# Editing a nanobody against rice SPO11-1

The starting design is a 116-residue nanobody that sits across helices and strands of the Topo IIA-type catalytic domain of SPO11-1, a meiotic recombination protein from rice. All structures and binding effects here come from a computer model, not from measurement.

Target: EEAATLLHRIRGLVRWVVAEVAAGRSPTVALHRYQNYCSSASAAAASPCACSYDVPVGTDVLSLLHRGSHASRLNVLLRVLLVVQQLLQQNKHCSKRDIYYMYPSIFQEQAVVDRAINDICVLFKCSRHNLNVVPVAKGL

Starting nanobody: QLQLVESGGGLVQAGGSMRLSCAASGSIDYAPMGWHRQAPGKQRELVAAILAFTPIYDDSVKGRFTISRDNTKNTVYLQMNSLKVEDTAVYYCARLGSSLDDPEYWGQGTQVTVSS

Co-folded model of the target and the binder:
Amino acid sequence: EEAATLLHRIRGLVRWVVAEVAAGRSPTVALHRYQNYCSSASAAAASPCACSYDVPVGTDVLSLLHRGSHASRLNVLLRVLLVVQQLLQQNKHCSKRDIYYMYPSIFQEQAVVDRAINDICVLFKCSRHNLNVVPVAKGL
Amino acid sequence: QLQLVESGGGLVQAGGSMRLSCAASGSIDYAPMGWHRQAPGKQRELVAAILAFTPIYDDSVKGRFTISRDNTKNTVYLQMNSLKVEDTAVYYCARLGSSLDDPEYWGQGTQVTVSS
């Protein structure tokens, strides 16, 4: 149920973004900043997610068609979001590193994917595991 | 052309609660939506906004007010708790543009009066 609810919200957001761009508007979202949100380091352990969405310490407003780092950040976020949508639709899982290798020339470095996953978690107030993004399996 | 209609305003005692509703005539989806207020003799000011899923609040209302949306009903809500006399104003629903400073559409406004 949580996965189905999240998938519904992701699909709705993607459809809205496409409709806004088609109408010549710049889709705009906000991302709260938190002191205690999921980091890639905490994902290496089997411990519970340390994500906290209690009190934001600030807010970034991102608009798709404005120039600058916020537009680039939103574009990367949307591309990673489409990957996550496919994972949820197909009940598949992958790591942040797997996502990076899907489009390495677009992402350019692993940290870009890591940030995008954190941004998606903040946007939907969920954990990385809710996105079917799991730690790299050890072995083999 | 989008029409926005506010409801739920009225008289409430200080410390009380009130919920405002804003019904849109067409789909608002995840468009930025906001509530502004205008107290007598003051300029209209943004009180709360919701950008996709993320609420943003003016410091004067943080912790007391909650903005939300229900896209199935094309409706935006403002839950106002712990109301103060200084919250007395006409409250306007607005559809915001890319900039929070320049709303594209306004509602007619609903009066909220907080008595001591």

Numbering is sequential along each chain, not by an antibody scheme, and residues belong to the binder unless marked as the target's.

In CDR1, D29 and Y30 lean on the target helix bearing W16. In CDR2, L51, T54, P55 and I56 meet the target's strands, while F53 reaches a hydrophobic patch around target L123 and F124. In CDR3, R95 lies near another positive charge, target R25.

## Step 1: Y30M + P32A + L51V

Y30 rests on target G12, L13 and W16, P32 grazes target W16 and T28, and L51 covers target V29, A30 and V61. What do three smaller side chains do?

Prediction: Computed binding stays about level. M30 loses target G12, A32 has no stable contact, and V51 trades target V61 for T28. The starting design remains the current lead.

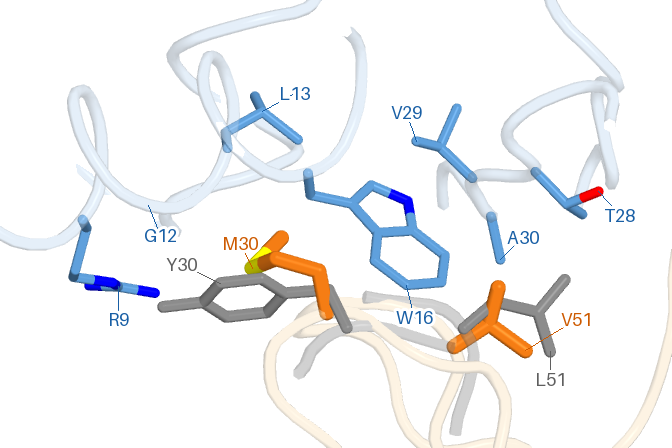
Y30M and L51V near target W16 and V29, with old side chains gray, new ones orange and target residues blue. Dashes in these pictures mark polar contacts in a single prediction; the text goes by what most predictions agree on, which may be fewer bonds.

## Step 2: D29M + P32L + R95W

D29 lies against target W16, P32 skims target W16 and T28, and R95 neighbors target R25. How do large hydrophobic replacements fare?

Prediction: They are expected to hurt badly. The model cannot place the binder reliably, so contacts offer no explanation. The edits are dropped.

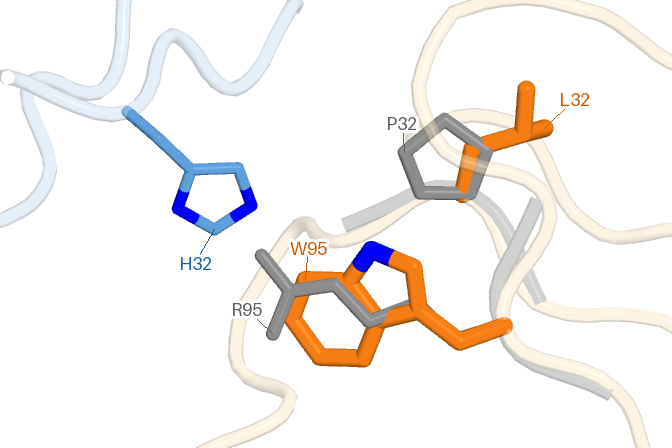
R95W and P32L with target H32, the old binder overlaid on the new pose.

## Step 3: Y30F + I56L + G97T

Y30 sits on the target's W16 helix, I56 touches target T59, and G97 has no regular partner. Do these modest edits matter?

Prediction: Computed binding goes down, and the current lead stays. F30 adds target R9 and E104 forms a salt bridge with target R25, but L56 makes only glancing contact. Other losses may outweigh the gains: D29 leaves target W16, F53 leaves target L13, and P55 loses its backbone hydrogen bond to target H32.

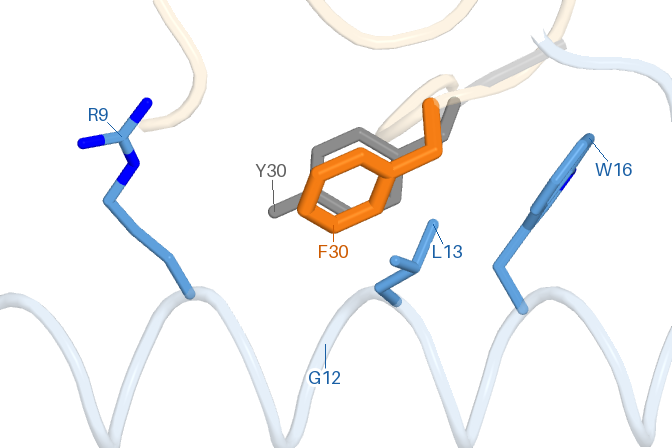
Y30F beside target R9, G12, L13 and W16.

## Step 4: A31V + L51W + T54W

A31 brushes target W16, L51 lies on the strands, and T54 touches target H32 and hydrogen-bonds to the backbone of target A30. What does added bulk do?

Prediction: The design is far less likely to bind, by the model, and is discarded. Its placement is uncertain. The tryptophans may crowd the strands, and T54W removes a hydroxyl suited to bonding with exposed backbone.

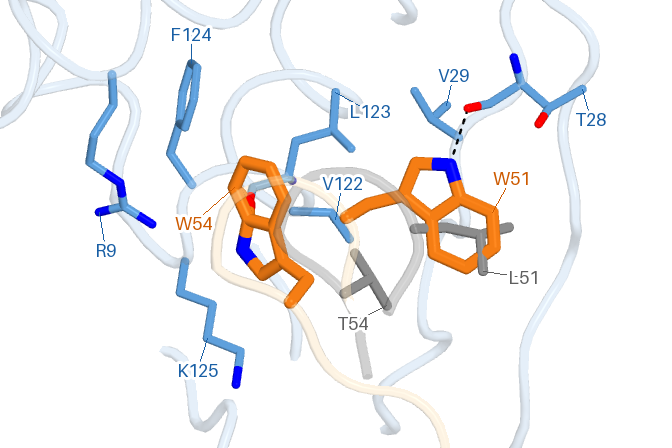
T54W and L51W with target T28, V29, L123 and F124.

## Step 5: L51V + F53L + D101Y

L51 touches target V29, A30 and V61, F53 spans target R9, L13, L123 and F124, and D101 makes no lasting contact. What follows from trimming two side chains and removing a charge?

Prediction: The set is predicted to improve binding and gives the current lead. V51 settles on target T28, V29 and A30, perhaps a snugger fit for a short, branched side chain. L53 keeps only target L123 and F124, and Y101 finds no partner. No edit can be credited individually.

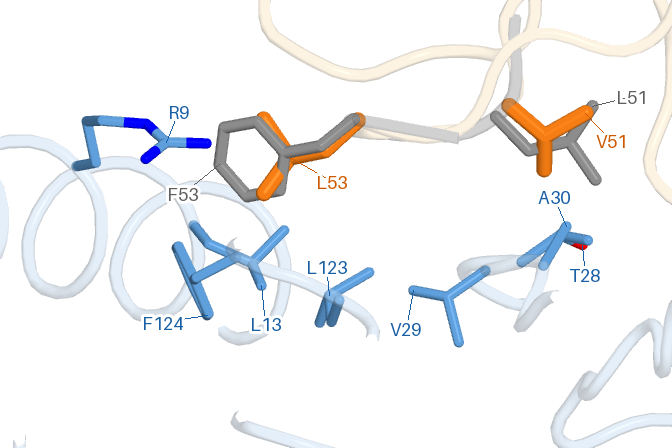
F53L and L51V with target T28, V29, A30, L123 and F124.

## Step 6: G97T + L100I + P103A

Of these CDR3 residues, only L100 consistently touches the target, at V61. Does reshaping the loop matter?

Prediction: Little change in binding is expected. I100 still meets target V61 and the other two stay unengaged, which may explain the tolerance. None is kept.

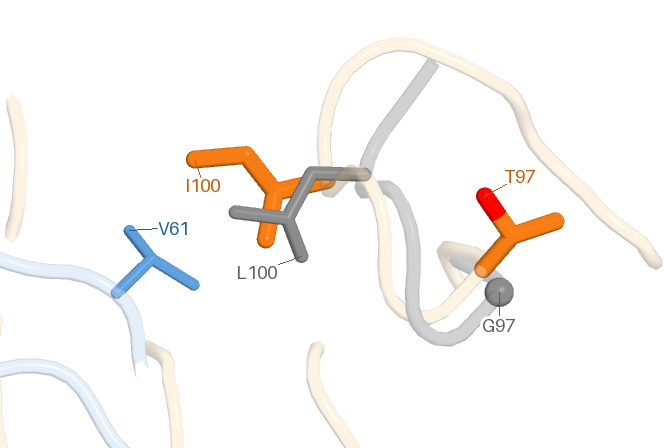
L100I and G97T with target V61.

## Step 7: L53F

L53 rests on target L123 and F124. What happens when the aromatic ring returns?

Prediction: The edit is predicted to be harmless but no real help, so L53 stays. F53 regains target R9 and L13, and S98 gains a hydrogen bond to target H66. Either hydrophobic residue seems adequate, suggesting that step 5's gain comes from L51V, D101Y or both.

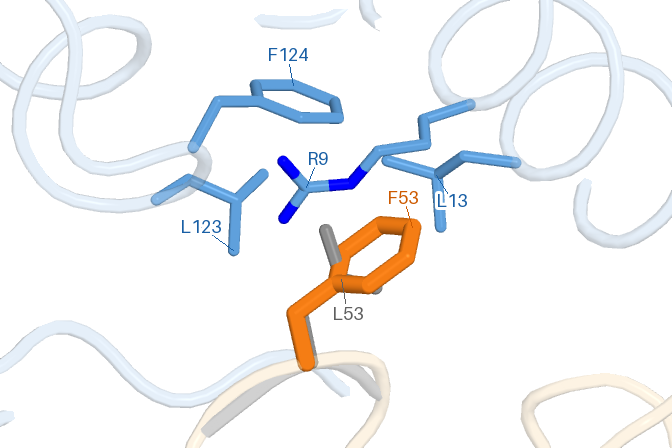
L53F among target R9, L13, L123 and F124.

## Step 8: Y30F + V51L + L53F

Y30 covers the target's W16 helix, V51 meets target T28, V29 and A30, and L53 touches target L123 and F124. What if CDR2 reverts while position 30 loses its hydroxyl?

Prediction: Computed binding falls sharply, and the set is rejected. F30 keeps the helix contacts, while L51 swaps target T28 for V61. Since L53F alone is neutral, Y30F, V51L or the combination is the likelier cause.

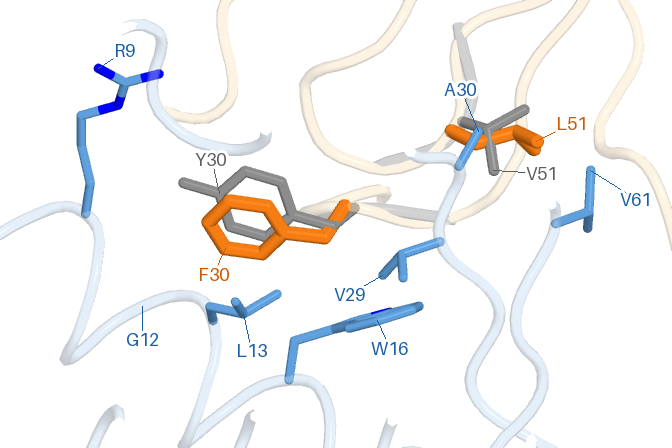
Y30F and V51L with target L13, W16, A30 and V61.

## Step 9: P103A

P103 has no stable hold on the target. Does replacing this rigid residue matter?

Prediction: Modelled binding is essentially unchanged, and P103 stays. A103 is equally detached. R95 no longer sits close to target R25, with no evident benefit.

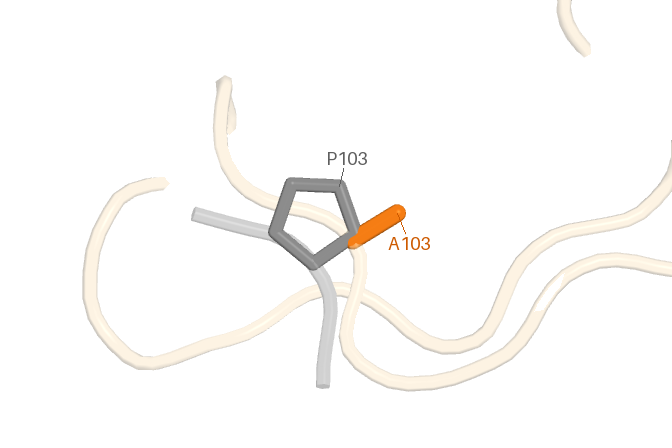
P103A, with no target residue near enough to draw.

## Step 10: Y30M + P32A + I56L

Y30 lies on target G12, L13 and W16, while P32 only grazes target T28, and I56 target A30 and T59. How does this trio fare?

Prediction: It is expected to help slightly, and all three edits join the current lead. M30 keeps the helix contacts, A32 has no firm partner, and L56 sits more closely on target A30 and T59. That closer fit, or methionine's flexibility, may contribute.

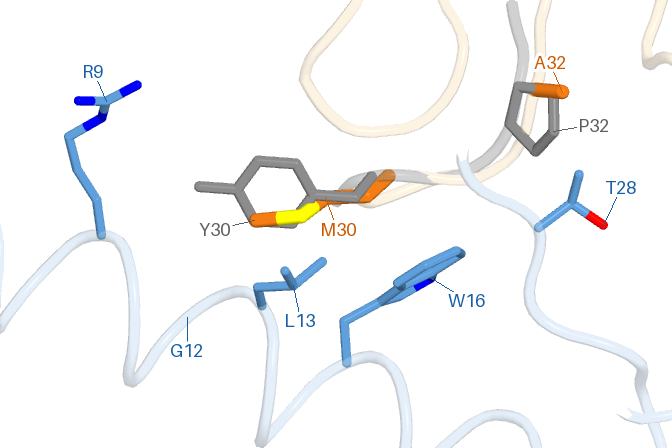
Y30M and P32A with target G12, L13, W16 and T28.

## Step 11: M30Y + S98P + S99N

M30 covers the target's W16 helix, S98 skims target S26, T28, V61, S63 and H66, and S99 is unengaged. What does tyrosine do alongside an altered CDR3?

Prediction: Computed binding holds roughly steady, and the current lead stands. Y30 touches the same helix residues, P98 makes a backbone hydrogen bond with target T28, and L56 reaches target H32. Opposing effects could be cancelling.

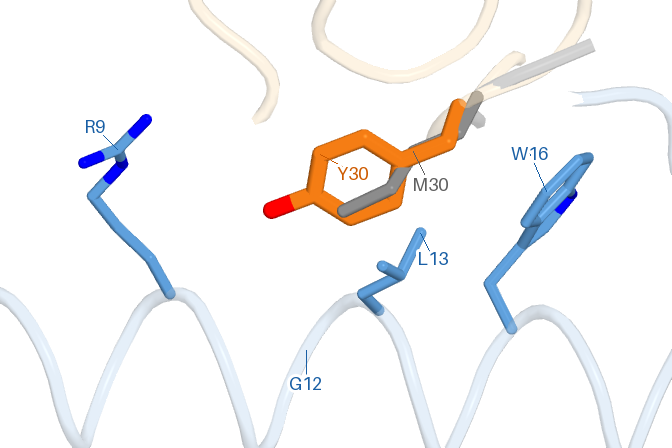
M30Y against target R9, G12, L13 and W16.

## Step 12: Y101R

Y101 has no persistent target contact. What does a positive charge do here?

Prediction: Computed binding goes up, and R101 is carried forward. It has no persistent partner either, so contacts do not explain the gain. Longer-range electrostatics is one possibility, consistent with the progression from negative aspartate through neutral tyrosine to arginine.

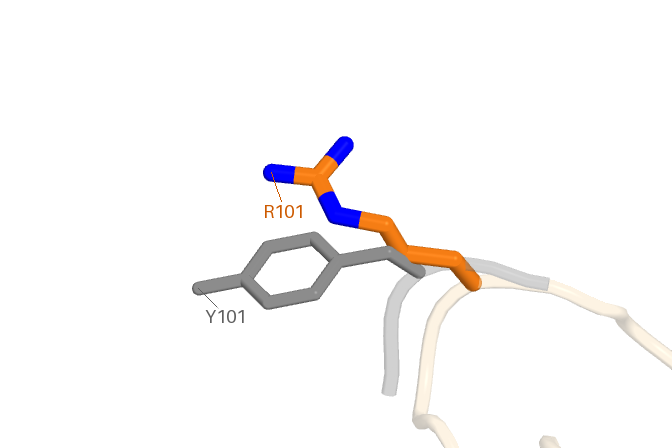
Y101R, with no target residue within drawing range.

## Step 13: M30Y + V51L + P103A

M30 rests on the target's W16 helix, V51 meets target T28, V29 and A30, and P103 has no regular partner. How do two reversions combine with alanine?

Prediction: They are predicted to impair binding severely and are dropped. Y30 holds the helix, but L51 gives up target T28 and V29 for V61. L100 loses target V61 and L56 loses target A30, suggesting that the longer L51 unsettles its neighbors.

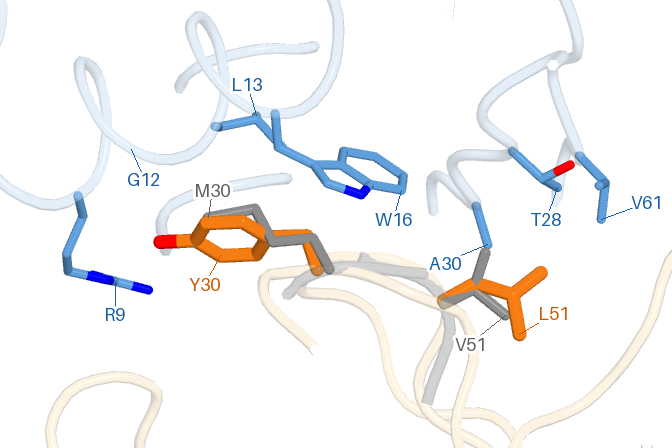
M30Y and V51L with target W16, T28, A30 and V61.

## Step 14: I28M + M30S + P55Q

I28 makes no lasting contact, M30 covers target G12, L13 and W16, and P55 brushes target H32. What comes of a more polar surface?

Prediction: The set is predicted to be very harmful and is not kept. No dependable binding arrangement emerges. Serine may be too small and polar for the helix face, though losing proline's rigidity could also matter.

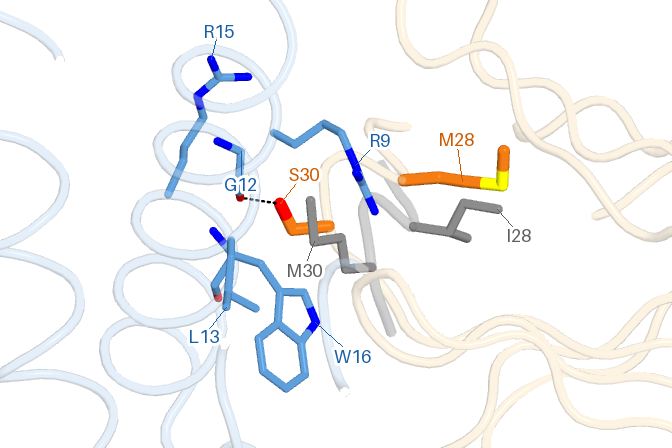
M30S and I28M near target G12, L13, R15 and W16.

## Step 15: V51S + R95Y + S98L

V51 lies on the strand around target V29. R95, though near target R25, forms a salt bridge with target E20, and S98 hydrogen-bonds to target H66. What if all three change character?

Prediction: By the model, binding becomes much less likely, and the current lead stays. The binder's position is unresolved. Removing a hydrophobic contact, a salt bridge and a hydrogen bond together is a plausible cause.

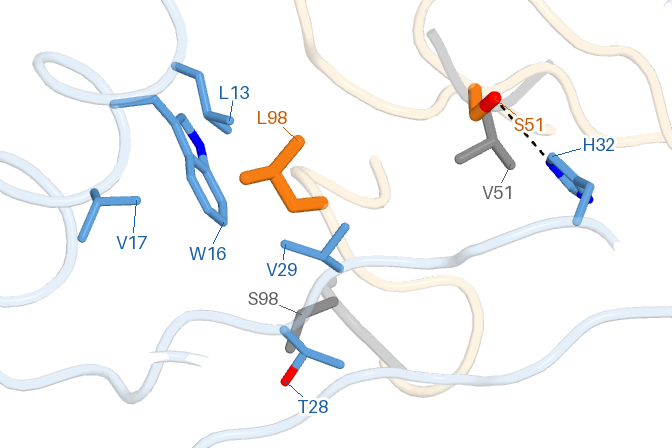
S98L and V51S with target W16, T28, V29 and H32, the old binder superimposed on the new pose.

## Step 16: M30Q + V51L + S98Y

M30 meets the target's W16 helix, V51 the strand around target V29, and S98 target H66. What do an amide and two larger side chains bring?

Prediction: A steep drop in binding is expected, so none is retained. The model gives no trustworthy placement. Glutamine's polarity may suit the helix poorly, but the added bulk elsewhere could equally be responsible.

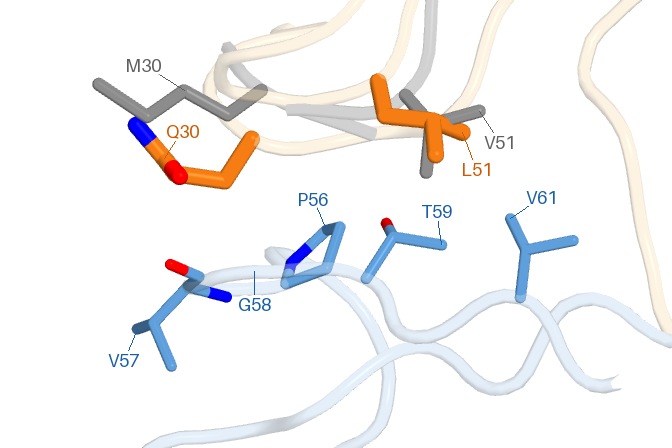
M30Q and V51L with target P56, V57, T59 and V61, the old binder overlaid on the new pose.

## Step 17: M30Y

M30 touches target G12, L13 and W16. What does tyrosine do by itself?

Prediction: It probably lowers computed binding, so M30 stays. Y30 touches the same residues and S98 gains a backbone hydrogen bond to target T28, so contacts do not explain a loss. Flexible methionine may fit the helix better, although steps 1 and 11 show no net difference when other edits accompany the swap.

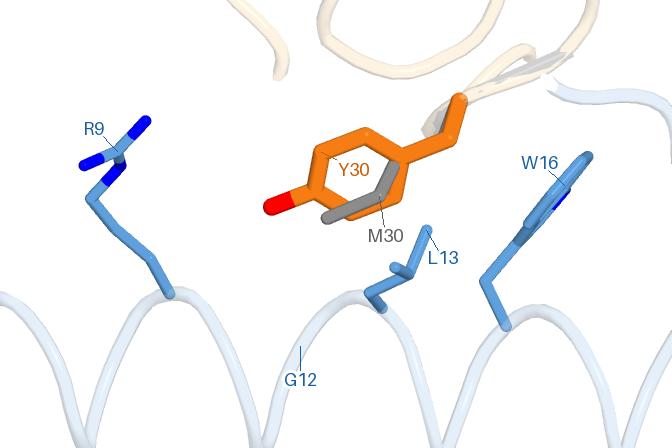
M30Y beside target R9, G12, L13 and W16.

## The resulting design

The best design comes from step 12 and carries Y30M + P32A + L51V + F53L + I56L + D101R. It is predicted to bind far better than the start, and its interface is modelled with confidence.

Final nanobody: QLQLVESGGGLVQAGGSMRLSCAASGSIDMAAMGWHRQAPGKQRELVAAIVALTPLYDDSVKGRFTISRDNTKNTVYLQMNSLKVEDTAVYYCARLGSSLRDPEYWGQGTQVTVSS

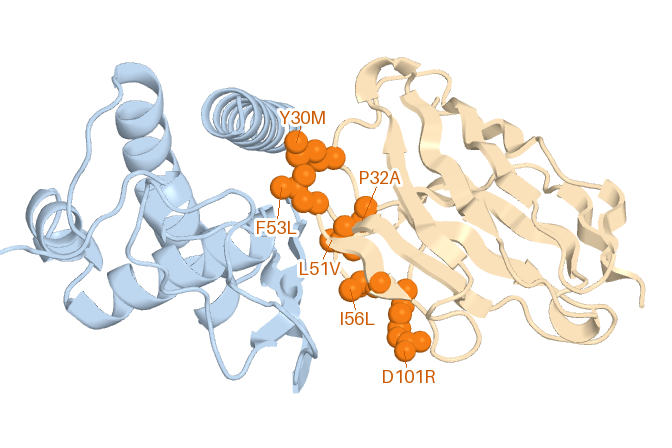
The whole final complex, with the target pale blue, the binder pale orange and side chains that differ from the start as orange spheres.

## What this target wants from a binder

The predictions favor moderately sized hydrophobic side chains at the main contacts. On target G12, L13 and W16, position 30 probably does best with methionine, with D29 also resting on target W16. On target T28, V29 and A30, they favor valine at 51, although no step isolates it. Leucine or phenylalanine at 53 serves target L123 and F124, and leucine or isoleucine at 100 serves target V61. A52 and L56 add contact along the strand.

The favored design also keeps polar links from T54 to the backbone of target A30, R95 to target E20, and S98 to target H66. Arginine at 101 is predicted to help without any stable contact.

The predictions argue against polar residues at 30 or 51, phenylalanine at 30, a return to leucine at 51, tryptophans at 51 and 54, aromatics at 95, and leucine or tyrosine at 98. Each of these warnings rests on combined edits, so individual blame remains uncertain.